Interviewer: The target is a bacterial DUF427 domain-containing protein: MSDRPRKEPGPDHPITVTPTGQRVVVTVAGKVVADTNNALSLRESTYPAVQYVPLADVDRTLLERTGTRTYCPYKGEAGYYSIVVDDVTATDAIWEYAEPYDAVAQIKDHVAFYPDRVESIRIG

The starting minibinder is: MRTFRFNGVEFTEAERRGMMRILARRHGLPELPEELADDPDQMAAEAAYMRKYSEEFLEELRRYRAQ

The predicted pose of the binder on its target:
Amino acid sequence: MSDRPRKEPGPDHPITVTPTGQRVVVTVAGKVVADTNNALSLRESTYPAVQYVPLADVDRTLLERTGTRTYCPYKGEAGYYSIVVDDVTATDAIWEYAEPYDAVAQIKDHVAFYPDRVESIRIG
Amino acid sequence: MRTFRFNGVEFTEAERRGMMRILARRHGLPELPEELADDPDQMAAEAAYMRKYSEEFLEELRRYRAQ
Repeated sequence: MSDRPRKEPGPDHPITVTPTGQRVVVTVAGKVVADTNNALSLRESTYPAVQYVPLADVDRTLLERTGTRTYCPYKGEAGYYSIVVDDVTATDAIWEYAEPYDAVAQIKDHVAFYPDRVESIRIG
Repeated sequence: MRTFRFNGVEFTEAERRGMMRILARRHGLPELPEELADDPDQMAAEAAYMRKYSEEFLEELRRYRAQ
């Protein structure tokens, strides 16, 4: 079994997850990939919030699961999707923690987007 | 080897980390811990800073490559 190190958020590395409270729309190559009023804002340490969108609010016909995996000791293992719109491919532009650790359990069934691999992420 | 693209310029992960470290020190931004280098949340947050300071990022990359 994997013996990967696991850490808990705390004062030295805070993580909060709260409802974004505004509409979030993600576009790639002129197409809406995600449109939701139910996004979560994950704030980690002092970094800007990351929008986590319910997978149910993503146009999955545009997604291709990839074999890429990464690991965060606070959040667990992340899997990835590419976004494919016509002849444009945004490789590994979406990540998902399918089995998030308890401290961030709320992001289960949500996905997040690399802002430099999509056209826009509009909030509000 | 993972590469990144920004404003039509392609660069390596090592280049990205080096230039972002310079920007972080200059502007008092948080530095990404080494153990979180592959954390997508941290990389996405850094991308926001890269966009905010894009002129400086590209200038530092040019200076680095000219050495």

Designer: All structures and binding outcomes here are computed predictions, not laboratory measurements.

Interviewer: Might the F4Q, P40M, M43I variant be expected to bind the target more poorly?

Designer: Yes, poorer binding is expected. In the parent's second helix, P40 rests against target W95 and Y114, and M43 also meets Y114. Binder F4 only grazes target R117. The variant has no reliable placement, so a disturbed fit against those aromatic rings is only an inference.

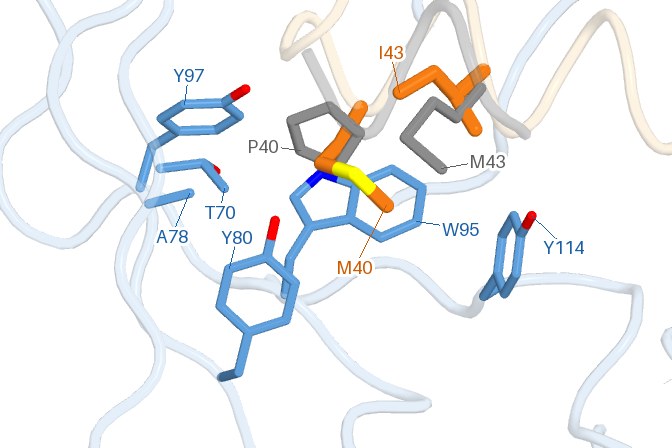
P40M and M43I near target W95, Y97 and Y114, with old side chains gray, new ones orange and target residues blue. Dashes in these pictures mark polar contacts in a single prediction; the description keeps to bonds found in a majority of the models.

Interviewer: Gain, loss or no change from E31V, D41Q and Q42I?

Designer: Essentially no change is predicted, so the parent stays. Binder D41, in helix 2, hydrogen-bonds to target Y52 and Y97 and pairs with K75, but sits near the target's negative E44. Q41 instead bonds to the backbone of target L42 and touches V50. Binder I42 meets target Y47, while V31 has no lasting contact. Reduced repulsion and new packing may offset the lost bonds.

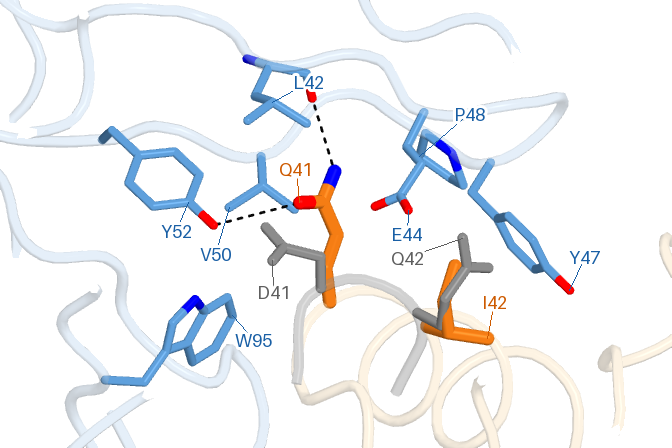
D41Q and Q42I near target L42, E44, Y47 and V50.

Interviewer: Should the L36G, D41R, E46D, A47K variant keep, gain or lose binding?

Designer: It is likely to lose binding. The parent's L36 touches target P73, its A47 touches target P115 and D116, and its E46 has no steady partner. Arginine at 41 would replace attraction to target K75 with repulsion, but no dependable complex emerges, and the blame cannot be divided.

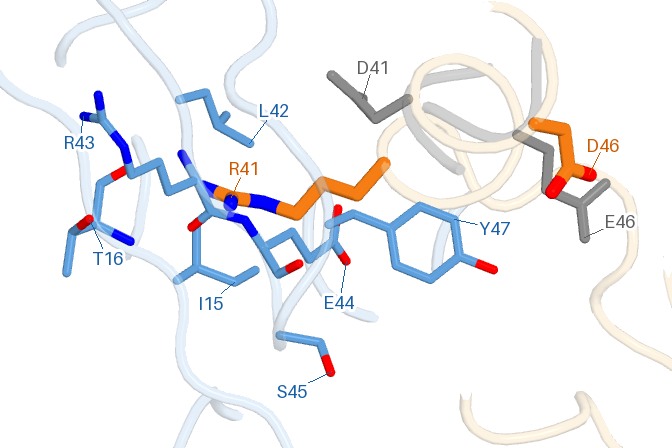
D41R and E46D laid onto the parent's pose, near target L42, R43, E44 and Y47.

Interviewer: Does D41F alone lose predicted affinity?

Designer: Yes, affinity is predicted to fall, and the binding geometry becomes uncertain. Phenylalanine is bulky and cannot form side-chain hydrogen bonds, which probably suits the polar groups of target Y52, Y97 and K75 poorly.

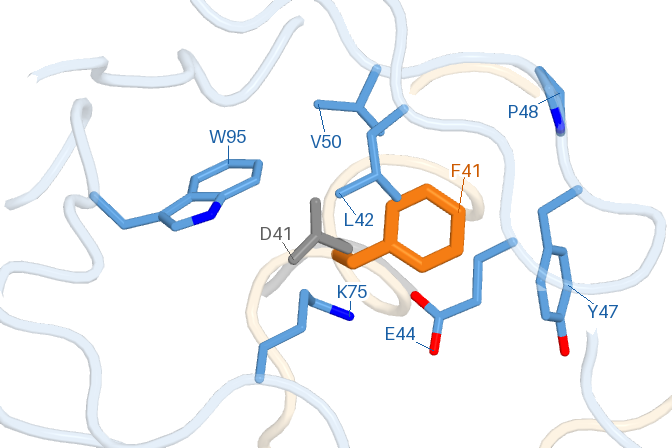
D41F near target E44, K75 and W95.

Interviewer: Might M1G, E34D and D39S be expected to weaken binding?

Designer: No, this variant should bind better, and it becomes the parent. In the loop before helix 2, S39 keeps the contact with target C72, shedding both a salt bridge to target K75 and repulsion from E44. Binder D38 now reaches target T70 and the Y71 backbone. Binder positions 1 and 34 make no steady contact, so D39S is the likeliest contributor, though it is not isolated.

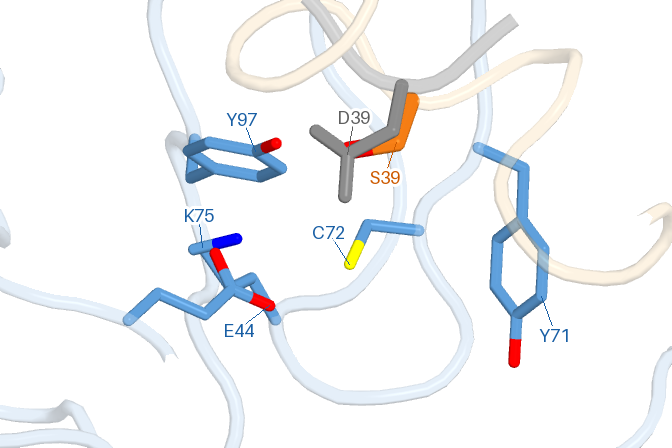
D39S near target E44, C72 and K75.

Interviewer: Gain, loss or no change from R2P, E35Y, L36V and P40A?

Designer: A large predicted loss. The parent's E35 pairs with target K7, its L36 lies against target P73 and Y74, and its P40 meets target W95 and Y97. Binder R2 has no steady partner. Removing a charge and shrinking nonpolar side chains could each hurt, but the variant cannot be placed reliably.

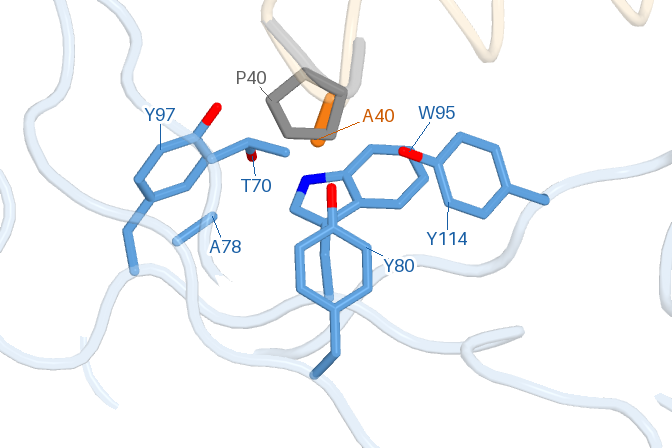
P40A near target W95, Y97 and Y114.

Interviewer: Is the A48V variant expected to keep, gain or lose binding?

Designer: It is likely to gain, and the change carries forward. Binder A48, in helix 2, has no consistent contact, whereas valine reaches target P115. Binder M43 also picks up target T70. The extra methyl groups plausibly fill a small gap.

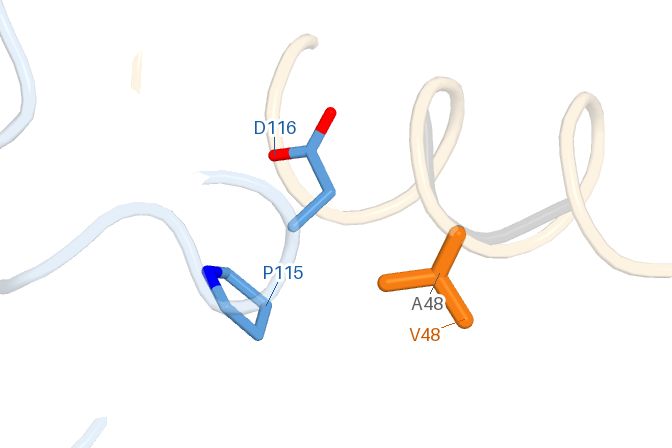
A48V near target P115 and D116.

Interviewer: Does the E35W, D41F variant lose predicted affinity?

Designer: Yes, a large loss is predicted, with no trustworthy pose. The binder gives up the acids that pair with target K7 and K75, along with hydrogen bonds to target Y52 and Y97. That agrees with D41F alone, though the share due to E35W is unknown.

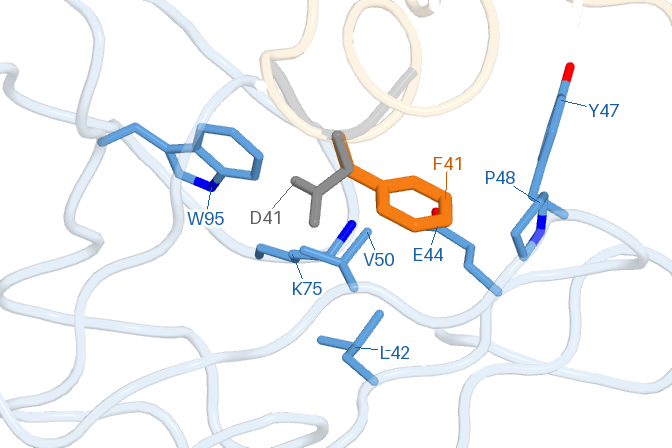
D41F near target L42, E44, K75 and W95.

Interviewer: Might the L32Y, S39D, D41E variant be expected to bind more poorly?

Designer: Yes, much poorer binding is expected. Binder Y32 gains packing against target Y47, and E41 retains target Y52 and K75 but loses the bond to Y97. Restoring binder D39 puts another acid near target E44, while the binder's loop loses contacts with target K7, Y47 and Y74. Crowded negative charge is a plausible cause.

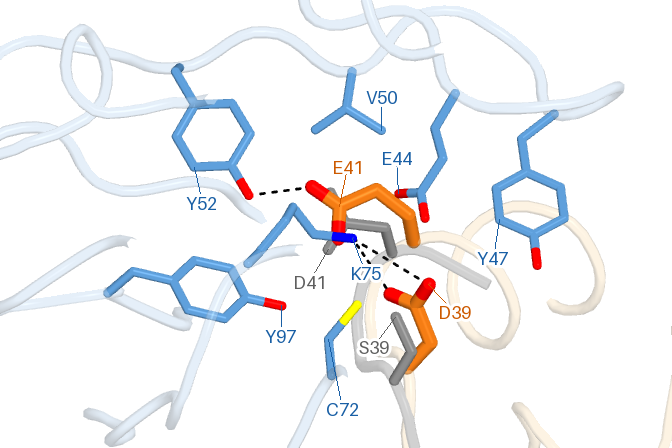
D41E and S39D near target E44, Y52, C72 and K75.

Interviewer: Gain, loss or no change from E35Q and R51D?

Designer: A large loss is predicted. Binder Q35 drops the salt bridge to target K7, and D51 drops arginine's contact with target D116. Both changes remove a charge that complements the target, so either could be responsible.

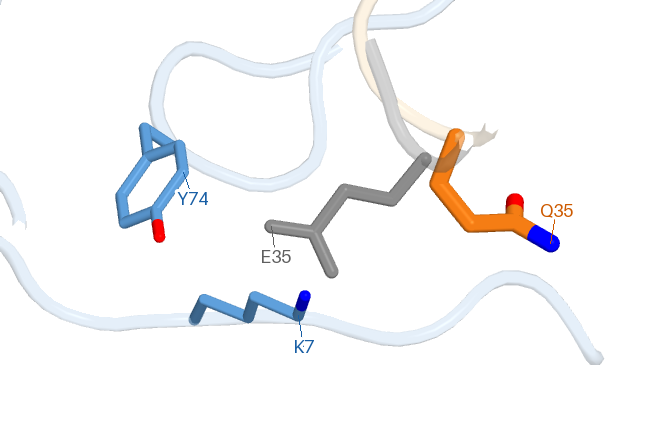
E35Q near target K7 and Y74.

Interviewer: Would you expect L36Y to keep, gain or lose binding?

Designer: It is likely to lose a great deal. Leucine nestles against target P73 and Y74, but tyrosine finds no stable contact. Binder E31 and D38 also lose their hydrogen bonds to target Y47 and Y71. The larger ring may not fit, displacing the loop.

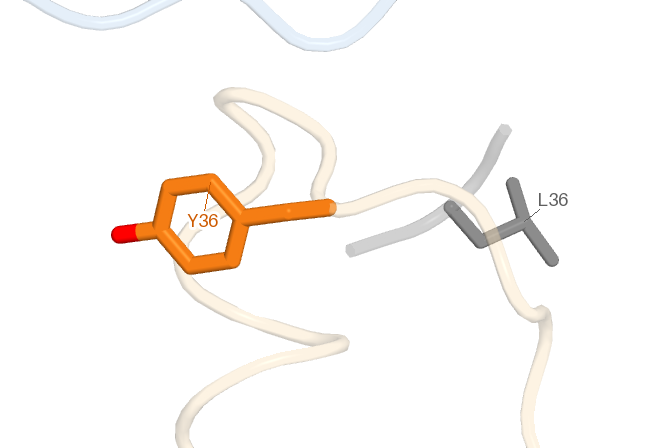
L36Y with the parent laid onto the new pose, and no target residue close enough to draw.

Interviewer: Does the E31K, D38H variant lose predicted affinity?

Designer: Yes, predicted affinity drops sharply, and the placement is unreliable. In the parent, E31 bonds to target Y47 through its backbone, which lysine could also do. Binder D38 touches target T70 and bonds to the Y71 backbone. That makes D38H the stronger suspect, without excluding the charge reversal.

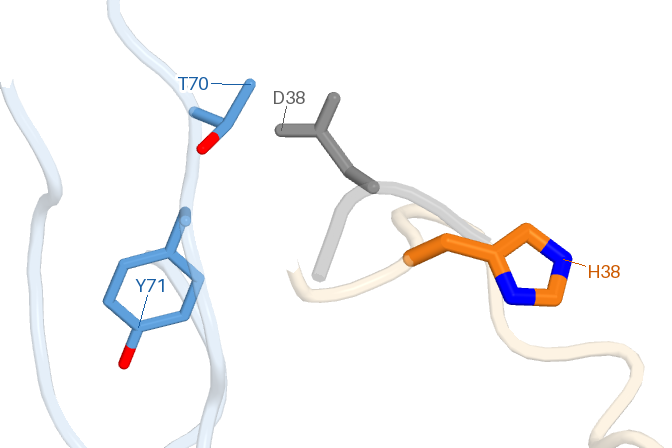
D38H near target T70 and Y71.

Interviewer: Might R25E, D41E, M50R and E60L be expected to weaken binding?

Designer: No, binding should improve, and this becomes the parent. Binder E41 keeps aspartate's polar contacts and adds packing against target Y97. Binder R50 forms a salt bridge with target D116, where methionine has no steady contact. Positions 25 and 60 of the binder stay off the interface. No change earns sole credit, but E41 is evidently acceptable here, with serine at 39.

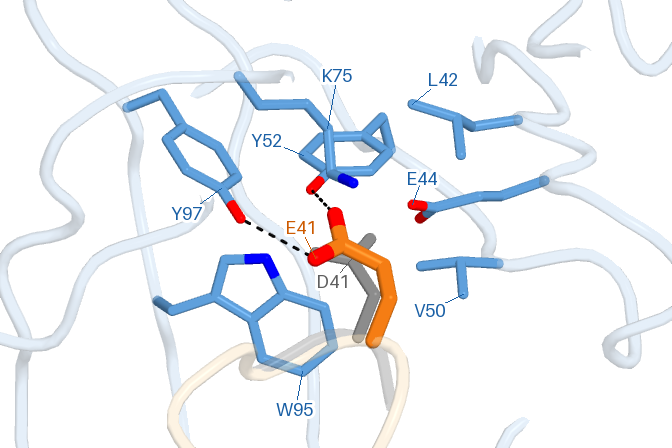
D41E near target Y52, K75, W95 and Y97.

Interviewer: Gain, loss or no change from Q42V and S54P?

Designer: A predicted gain, and both carry forward. Binder V42 gives up glutamine's hydrogen bond to target Y47 but still rests against it, and binder A45 gains target P48. Binder position 54, in helix 3, has no steady contact either way. Compact packing or a stiffer backbone might help, but the contacts do not settle it.

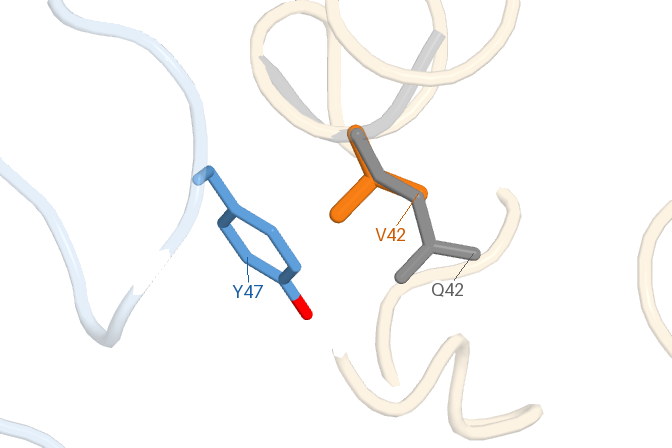
Q42V beside target Y47.

Interviewer: Should the R21A, P30G, P33D variant keep, gain or lose binding?

Designer: It is likely to lose binding. The parent's P30 lies against target T46 and Y47, whereas glycine offers a backbone hydrogen bond to T46. Binder position 33 only skims the target, and 21 has no steady contact. Binder D38 loses target T70 and Y71, perhaps because removing the prolines loosens the loop.

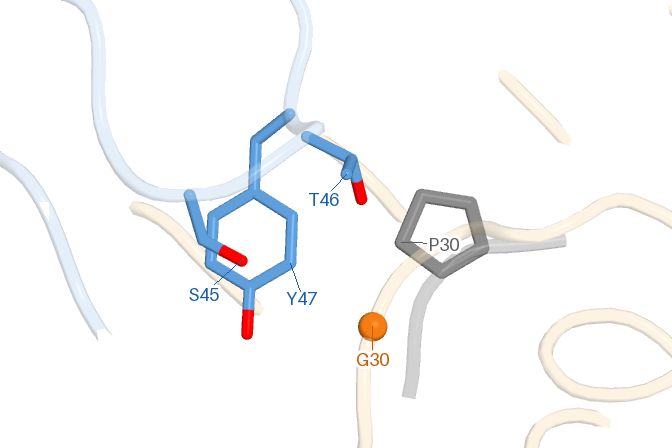
P30G near target S45, T46 and Y47.

Interviewer: Does V42F lose predicted affinity?

Designer: Yes, the predicted loss is large. Phenylalanine still meets target Y47, and binder R51 gains a bond to the backbone of target P115. However, binder D38 loses target T70 and Y71, and binder A45 loses target P48. The bulky ring probably shifts how the binder sits.

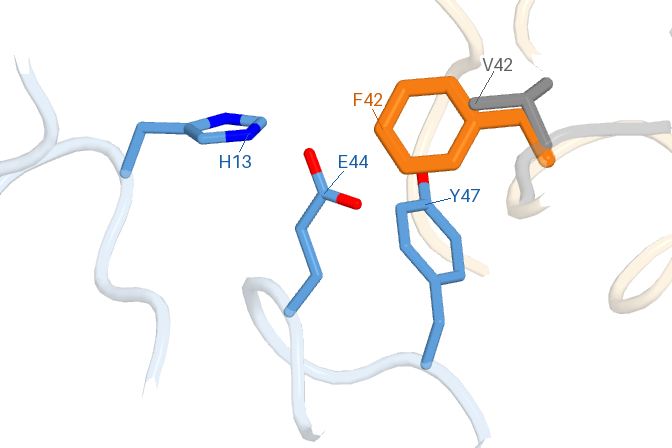
V42F near target H13, E44 and Y47.

Interviewer: Which design is best overall?

Designer: The Q42V, S54P variant, which inherits M1G, R25E, E34D, D39S, D41E, A48V, M50R and E60L. It is predicted to bind far better than the start, with a confidently modelled interface.

Its sequence is: GRTFRFNGVEFTEAERRGMMRILAERHGLPELPDELADSPEVMAAEAVYRRKYPEEFLELLRRYRAQ

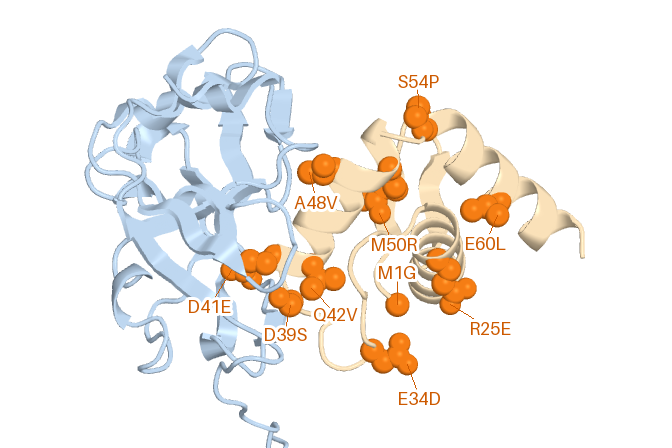
The final complex, with the target pale blue, the binder pale orange and side chains that differ from the start as orange spheres.

Interviewer: What does this target want from a binder?

Designer: The predictions favor a closely fitted loop and second helix, though many positions are judged only through combined changes. In the binder's loop, they favor proline at 30 against target T46 and Y47, an acid at 35 for target K7, and leucine at 36 against target P73 and Y74. Aspartate at 38 serves the target's Y71 backbone, and neutral serine suits 39, beside target C72.

In the helix, they favor proline at 40 against target W95, Y97 and Y114, and a hydrogen-bonding side chain at 41, such as glutamate reaching target Y52, Y97 and K75. Compact valines suit 42 and 48, which in the final design meet target Y47 and P48 respectively. Arginine at 50 complements target D116.

They disfavor aromatic rings at binder positions 36, 41 and 42. More tentatively, they disfavor acids at both 39 and 41, an acid at 51, and removing the loop's prolines or its charges at 35 and 38.